The target is the C-terminal domain of glutathione S-transferase Y-2 from the yeast Pichia kudriavzevii. Its binding site is mostly helical, with one short loop, and mixes hydrophobic side chains with polar amides.

Target sequence: TTEERATNTRWLSFFNSDFVQAAGGYFMGPNDEIKQQSLQTMLSLLEYIDKHLSQSKYFTNNTILTADIFAFQIFAMAKQFGVDFTHYPNVERFTGEVSQHPIIKNM

Starting nanobody (VHH) sequence: EVQLVESGGGLVQPGRSLTLSCAASGSTVTFSWEGWYRQAPGKQRELVAAISSGGPDYADSVKGRFTISRDNAKNSIYLQMNSLRPEDTALYYCARLANLLGFRLYWGQGTQVTVSS

Every structure and binding outcome here is computed, with nothing measured. Numbering runs sequentially along each chain, without an antibody scheme.

At the start, the binder's Trp33 in CDR1 lies against target Gln21, Gly24, Gly25 and Met28. CDR2 meets target Gln21 and the loop around Pro30, while CDR3 sets Phe103 into a largely hydrophobic patch. Each mutant is compared with the baseline, the best design so far.

What does N99K do in CDR3?

Result: Predicted affinity is about the same, so the baseline stays. Asn99 rests against target Val20, whereas the longer lysine only brushes target Asn16 and Phe70.

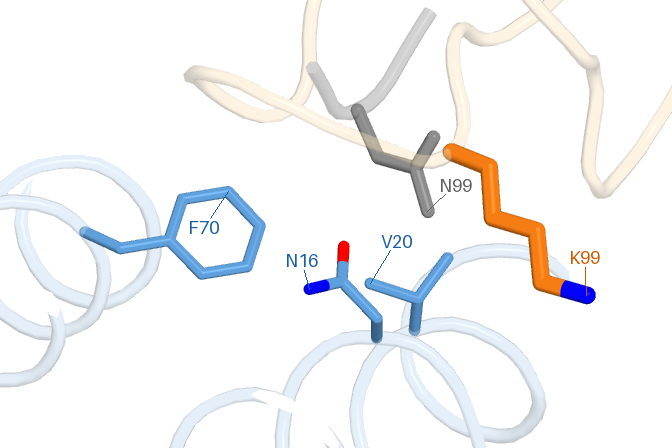
N99K, with the old side chain in gray, the new one in orange, and target Asn16, Val20 and Phe70 in blue. Each close-up shows one of several predicted models, with close polar atoms joined by dashes; the text goes by what most predictions agree on, which may be fewer bonds.

How does S52Y in CDR2 fare?

Result: Computed binding goes down sharply. Ser52 hydrogen-bonds to target Gln21, and the tyrosine mutant cannot be placed reliably. A large ring probably does not fit where the small hydroxyl sits.

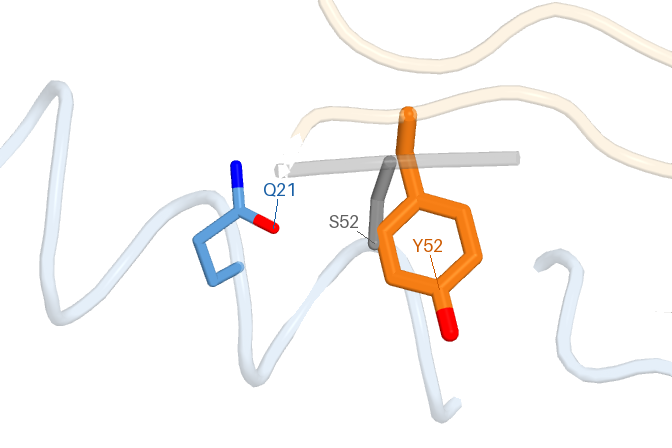
S52Y beside target Gln21.

What happens with G102I in CDR3?

Result: Predicted affinity increases, and Ile102 joins the baseline. Glycine grazes target Gln73, and isoleucine adds only a light touch on Phe70. Nearby, however, the binder's backbone gains hydrogen bonds from Leu100 to target Asn16, and from Leu101 and Phe103 to target Gln73. Replacing a flexible glycine may favor a loop shape that makes these bonds.

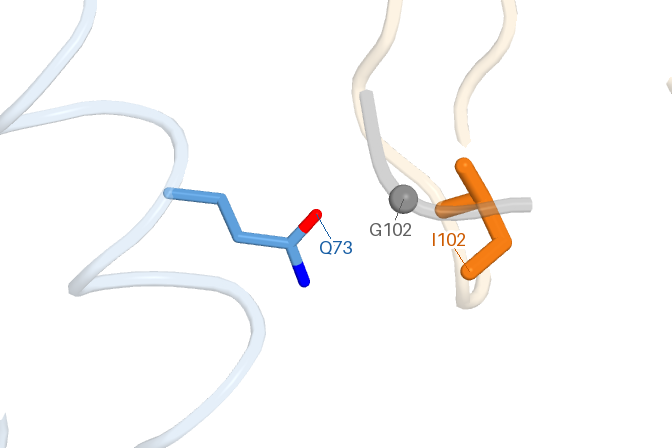
G102I beside target Gln73.

What about D57F in CDR2?

Result: The predicted effect is strongly negative. Asp57 lies against target Pro30 and Ile34, but the mutant has no dependable binding position. Those neighbors are hydrophobic, yet they may leave too little room for a ring.

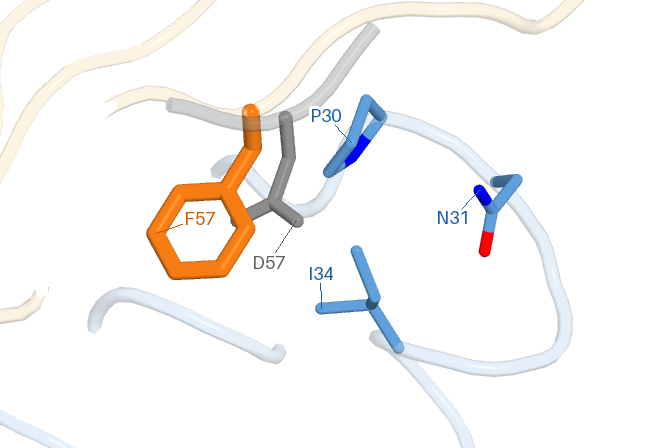
D57F with target Pro30, Asn31 and Ile34.

Next door, what does Y58F do?

Result: Computed binding holds steady, and Tyr58 stays. Both residues hydrogen-bond to target Asn31 through their backbone, which needs no hydroxyl. A new contact between binder Leu97 and target Met77 brings no clear benefit.

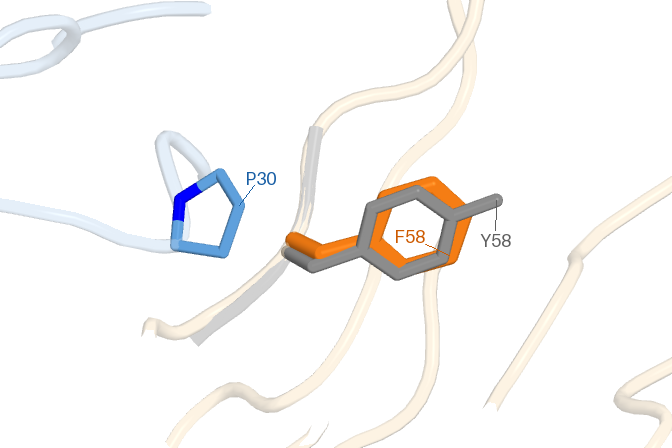
Y58F near target Pro30.

How does E34H in CDR1 fare?

Result: Predicted affinity decreases steeply. Glu34 only skims target Met28, yet histidine leaves the complex without a trustworthy model. That faint contact does not explain the loss.

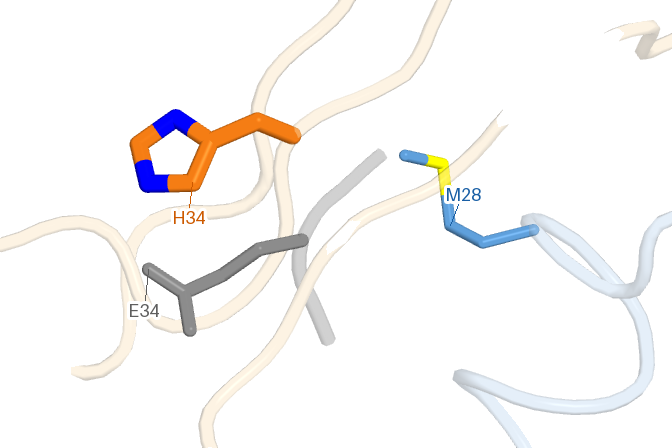
E34H beside target Met28.

What comes of L100G in CDR3?

Result: Computed binding goes up, and Gly100 is carried forward alongside Ile102. The backbone hydrogen bond to target Asn16 survives the loss of the side chain. The contacts do not explain the gain, though glycine may let the loop turn with less strain.

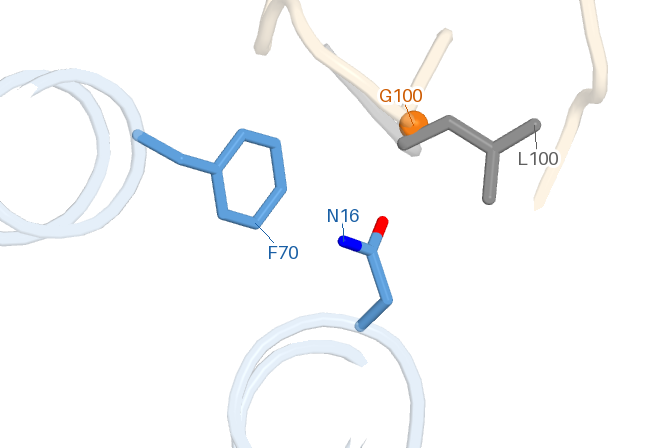
L100G with target Asn16 and Phe70.

What does A50M do in CDR2?

Result: The predicted effect is large and negative. Methionine keeps alanine's contact with target Pro30, but binder Trp33 loses its hydrogen bond to the target's Gln21 backbone, and framework Leu47 loses target Met28 and Gly29. The extra bulk seems to push neighboring surfaces apart.

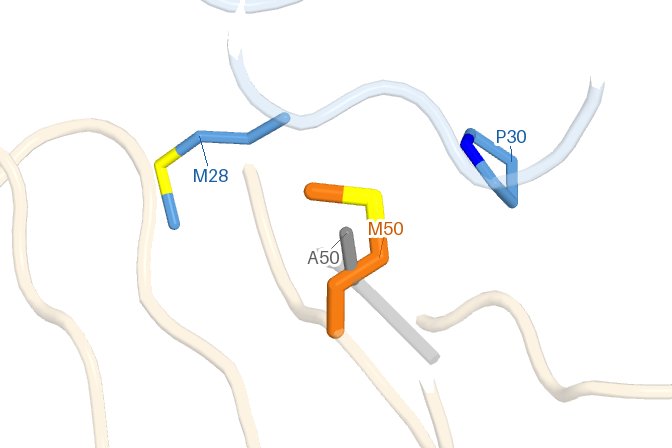
A50M with target Met28 and Pro30.

Back in CDR1, what about E34S?

Result: Predicted affinity hardly moves, so Glu34 remains. Serine touches target Met28 as lightly as glutamate does. The negative charge appears dispensable, suggesting that histidine's trouble lies with its ring.

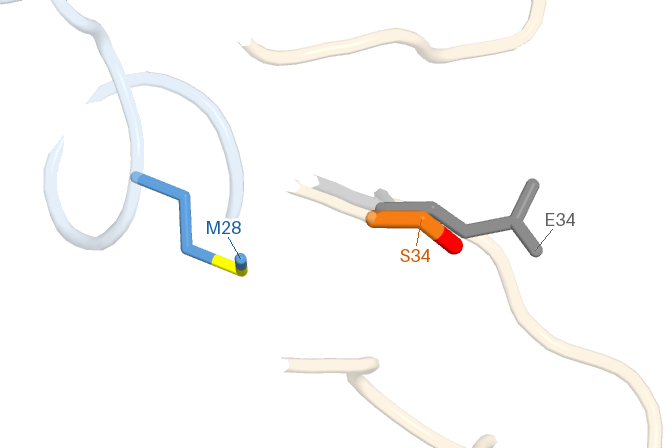
E34S beside target Met28.

What happens with D57N in CDR2?

Result: The predicted effect is neutral, and Asp57 stays. Asparagine has nearly the same shape and keeps the contacts with target Pro30 and Ile34. Taken with D57F, this suggests that size matters more here than charge.

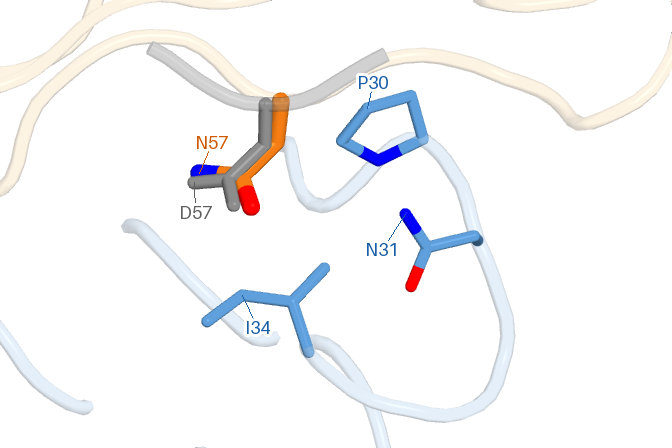
D57N with target Pro30, Asn31 and Ile34.

How does L105M in CDR3 fare?

Result: Computed binding stays level, and Leu105 is retained. Either hydrophobic side chain leans on target Met28, apparently about equally well.

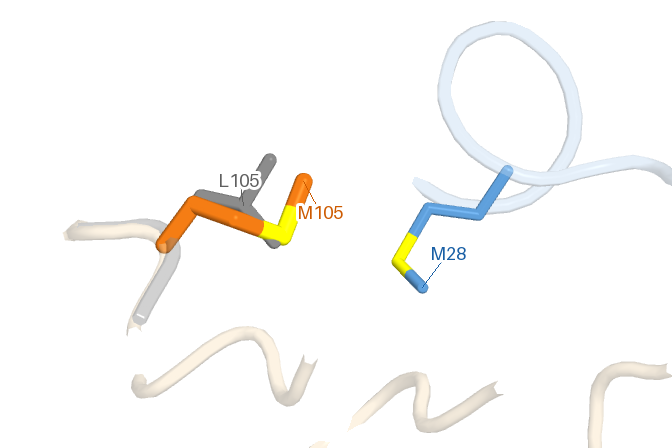
L105M beside target Met28.

What does G54D do in CDR2?

Result: Predicted affinity is essentially unchanged, so Gly54 stays. Aspartate turns a faint contact with target Gln21 into a hydrogen bond. The cost of stripping water from a charged group may cancel that bond's value.

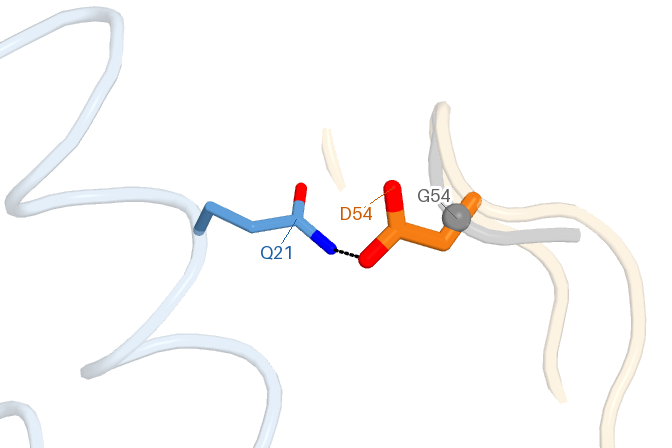
G54D beside target Gln21.

What comes of I102W in CDR3?

Result: Predicted affinity decreases, and the baseline keeps Ile102. Isoleucine only brushes target Phe70 and Gln73, while tryptophan presses against target Ile69, Gln73 and Met107. Fuller contact does not help here, perhaps because fitting the large ring strains the loop.

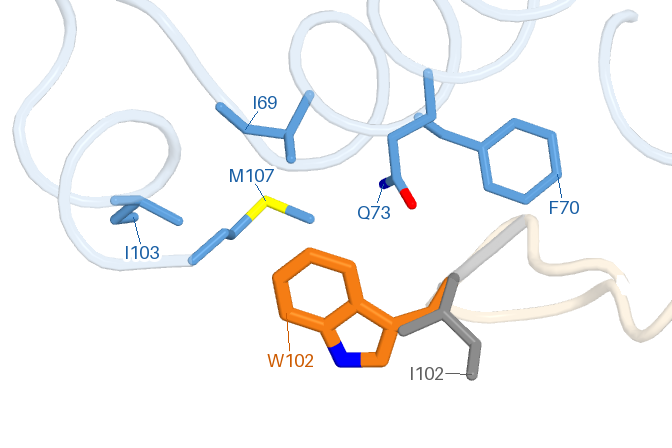
I102W with target Ile69, Phe70, Gln73, Ile103 and Met107.

What about S52N in CDR2?

Result: Computed binding goes down a long way. Serine's hydrogen bond to target Gln21 gives way to a glancing touch. Binder Trp33 also loses its packing against Gln21, and binder Ala50 its contact with target Pro30. With both asparagine and tyrosine disfavored, this position appears to need something small.

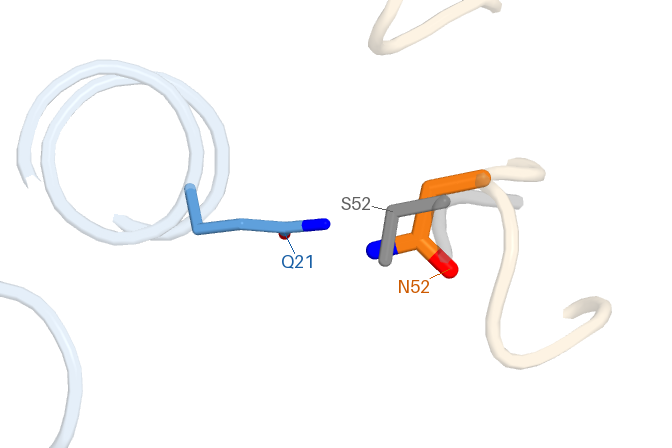
S52N beside target Gln21.

What does N99K do on the current baseline?

Result: The predicted effect is positive, and Lys99 is kept. With Gly100 and Ile102 in place, Asn99 hydrogen-bonds to target Asn16 and contacts Val20 and Phe70. Lysine gives up Phe70 but lies along Asn16 and Val20, hydrogen-bonding to the Asn16 backbone. The same mutation is neutral in the starting design, so the altered loop probably positions it differently.

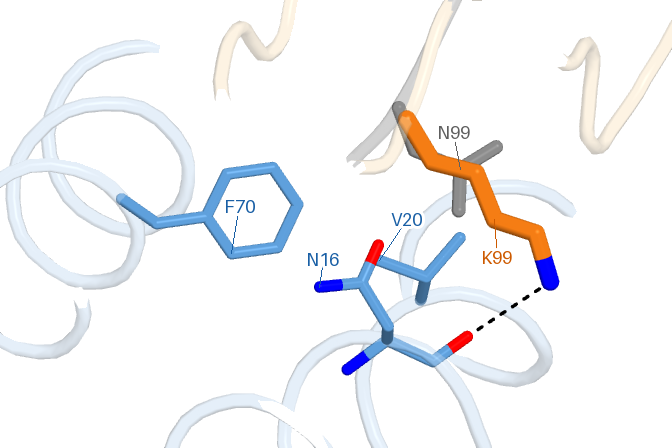
N99K with target Asn16, Val20 and Phe70.

How does F103M in CDR3 fare?

Result: Predicted affinity decreases greatly. Phe103 nestles among target Val20, Phe27, Phe70, Gln73, Ile74 and Met77. Methionine keeps most of these contacts and the backbone hydrogen bond to Gln73, but loses Val20 and Phe27. A slender hydrophobic chain apparently cannot fill the space as the ring does.

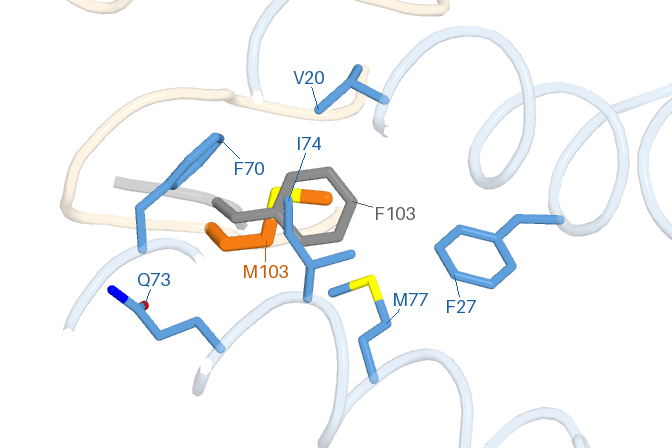
F103M among target Val20, Phe27, Phe70, Gln73, Ile74 and Met77.

What happens with Y58D in CDR2?

Result: Computed binding is much the same, and Tyr58 stays. The backbone hydrogen bond to target Asn31 persists. Elsewhere, binder Ala59 gains contact with target Pro30, while binder Leu101 loses target Leu12.

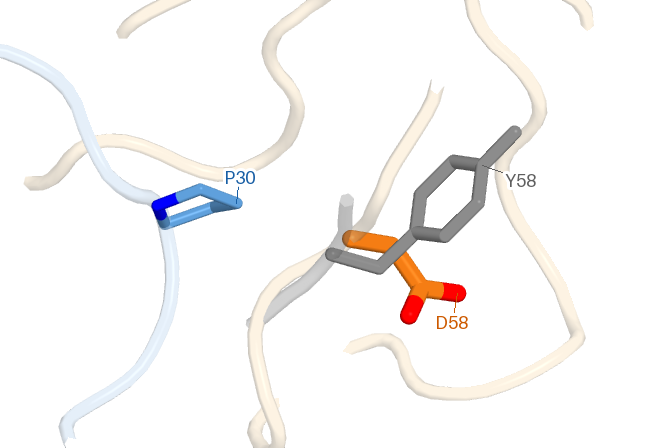
Y58D near target Pro30.

And Y58Q at the same position?

Result: The predicted effect is neutral, leaving the baseline as it is. Glutamine makes the same backbone bond to target Asn31 as tyrosine, phenylalanine and aspartate, so the side chain seems to matter little.

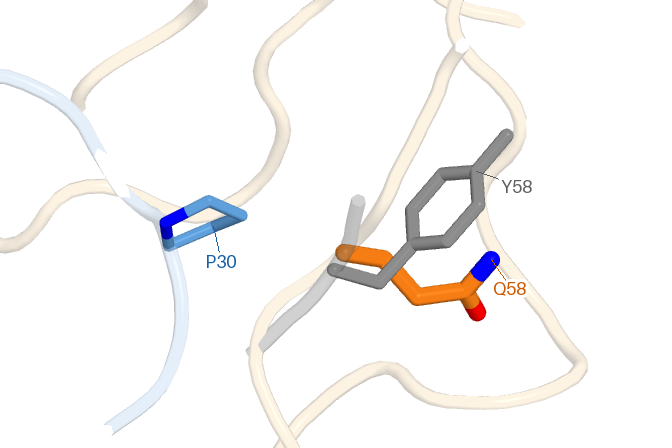
Y58Q near target Pro30.

What does F103E do in CDR3?

Result: Computed binding goes down drastically. Where phenylalanine fills the target's hydrophobic patch, the glutamate mutant yields no reliable arrangement. Losing the ring and burying a charge there are both likely to be costly.

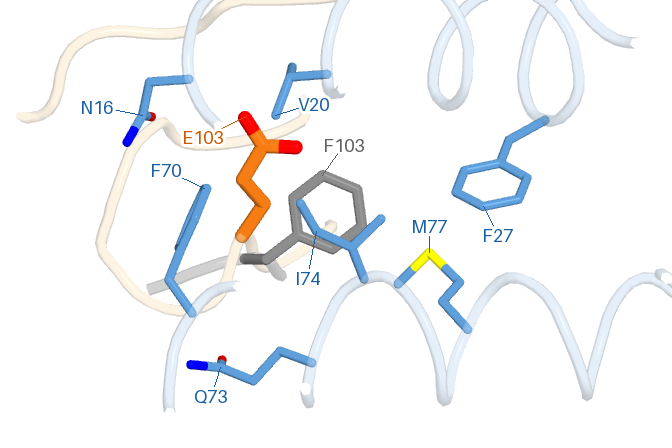
F103E overlaid on the baseline pose, with target Asn16, Val20, Phe27, Phe70, Gln73, Ile74 and Met77.

The best design of the series carries N99K, L100G and G102I, all in CDR3. Its predicted affinity is far above that of the start, and its interface is modelled with confidence.

Final sequence: EVQLVESGGGLVQPGRSLTLSCAASGSTVTFSWEGWYRQAPGKQRELVAAISSGGPDYADSVKGRFTISRDNAKNSIYLQMNSLRPEDTALYYCARLAKGLIFRLYWGQGTQVTVSS

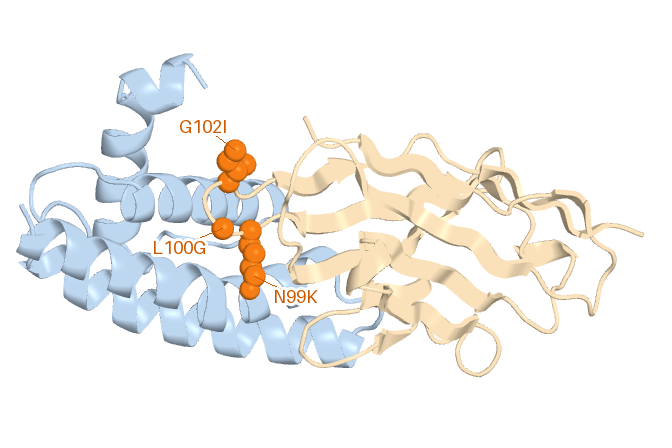
The whole final complex, with the target in pale blue, the binder in pale orange and the side chains that differ from the start as orange spheres.

For this target, the predictions favor an aromatic anchor at binder position 103, where phenylalanine spans target Val20, Phe27, Phe70, Ile74 and Met77. Around it, they favor isoleucine at 102, glycine at 100 and, in that setting, lysine at 99, with the last two hydrogen-bonding to target Asn16.

In CDR2, they favor compact side chains: Ala50 against target Pro30, Ser52 bonded to target Gln21, and aspartate or asparagine at 57. Target Met28 is covered by binder Trp33, Leu47 and either leucine or methionine at 105, though the first two are never varied. Binder position 58 contributes through its backbone and accepts quite different side chains.

The changes to avoid, by these predictions, are added bulk at binder positions 50, 52 and 57, histidine at 34, tryptophan at 102, and a slimmer or charged replacement for Phe103.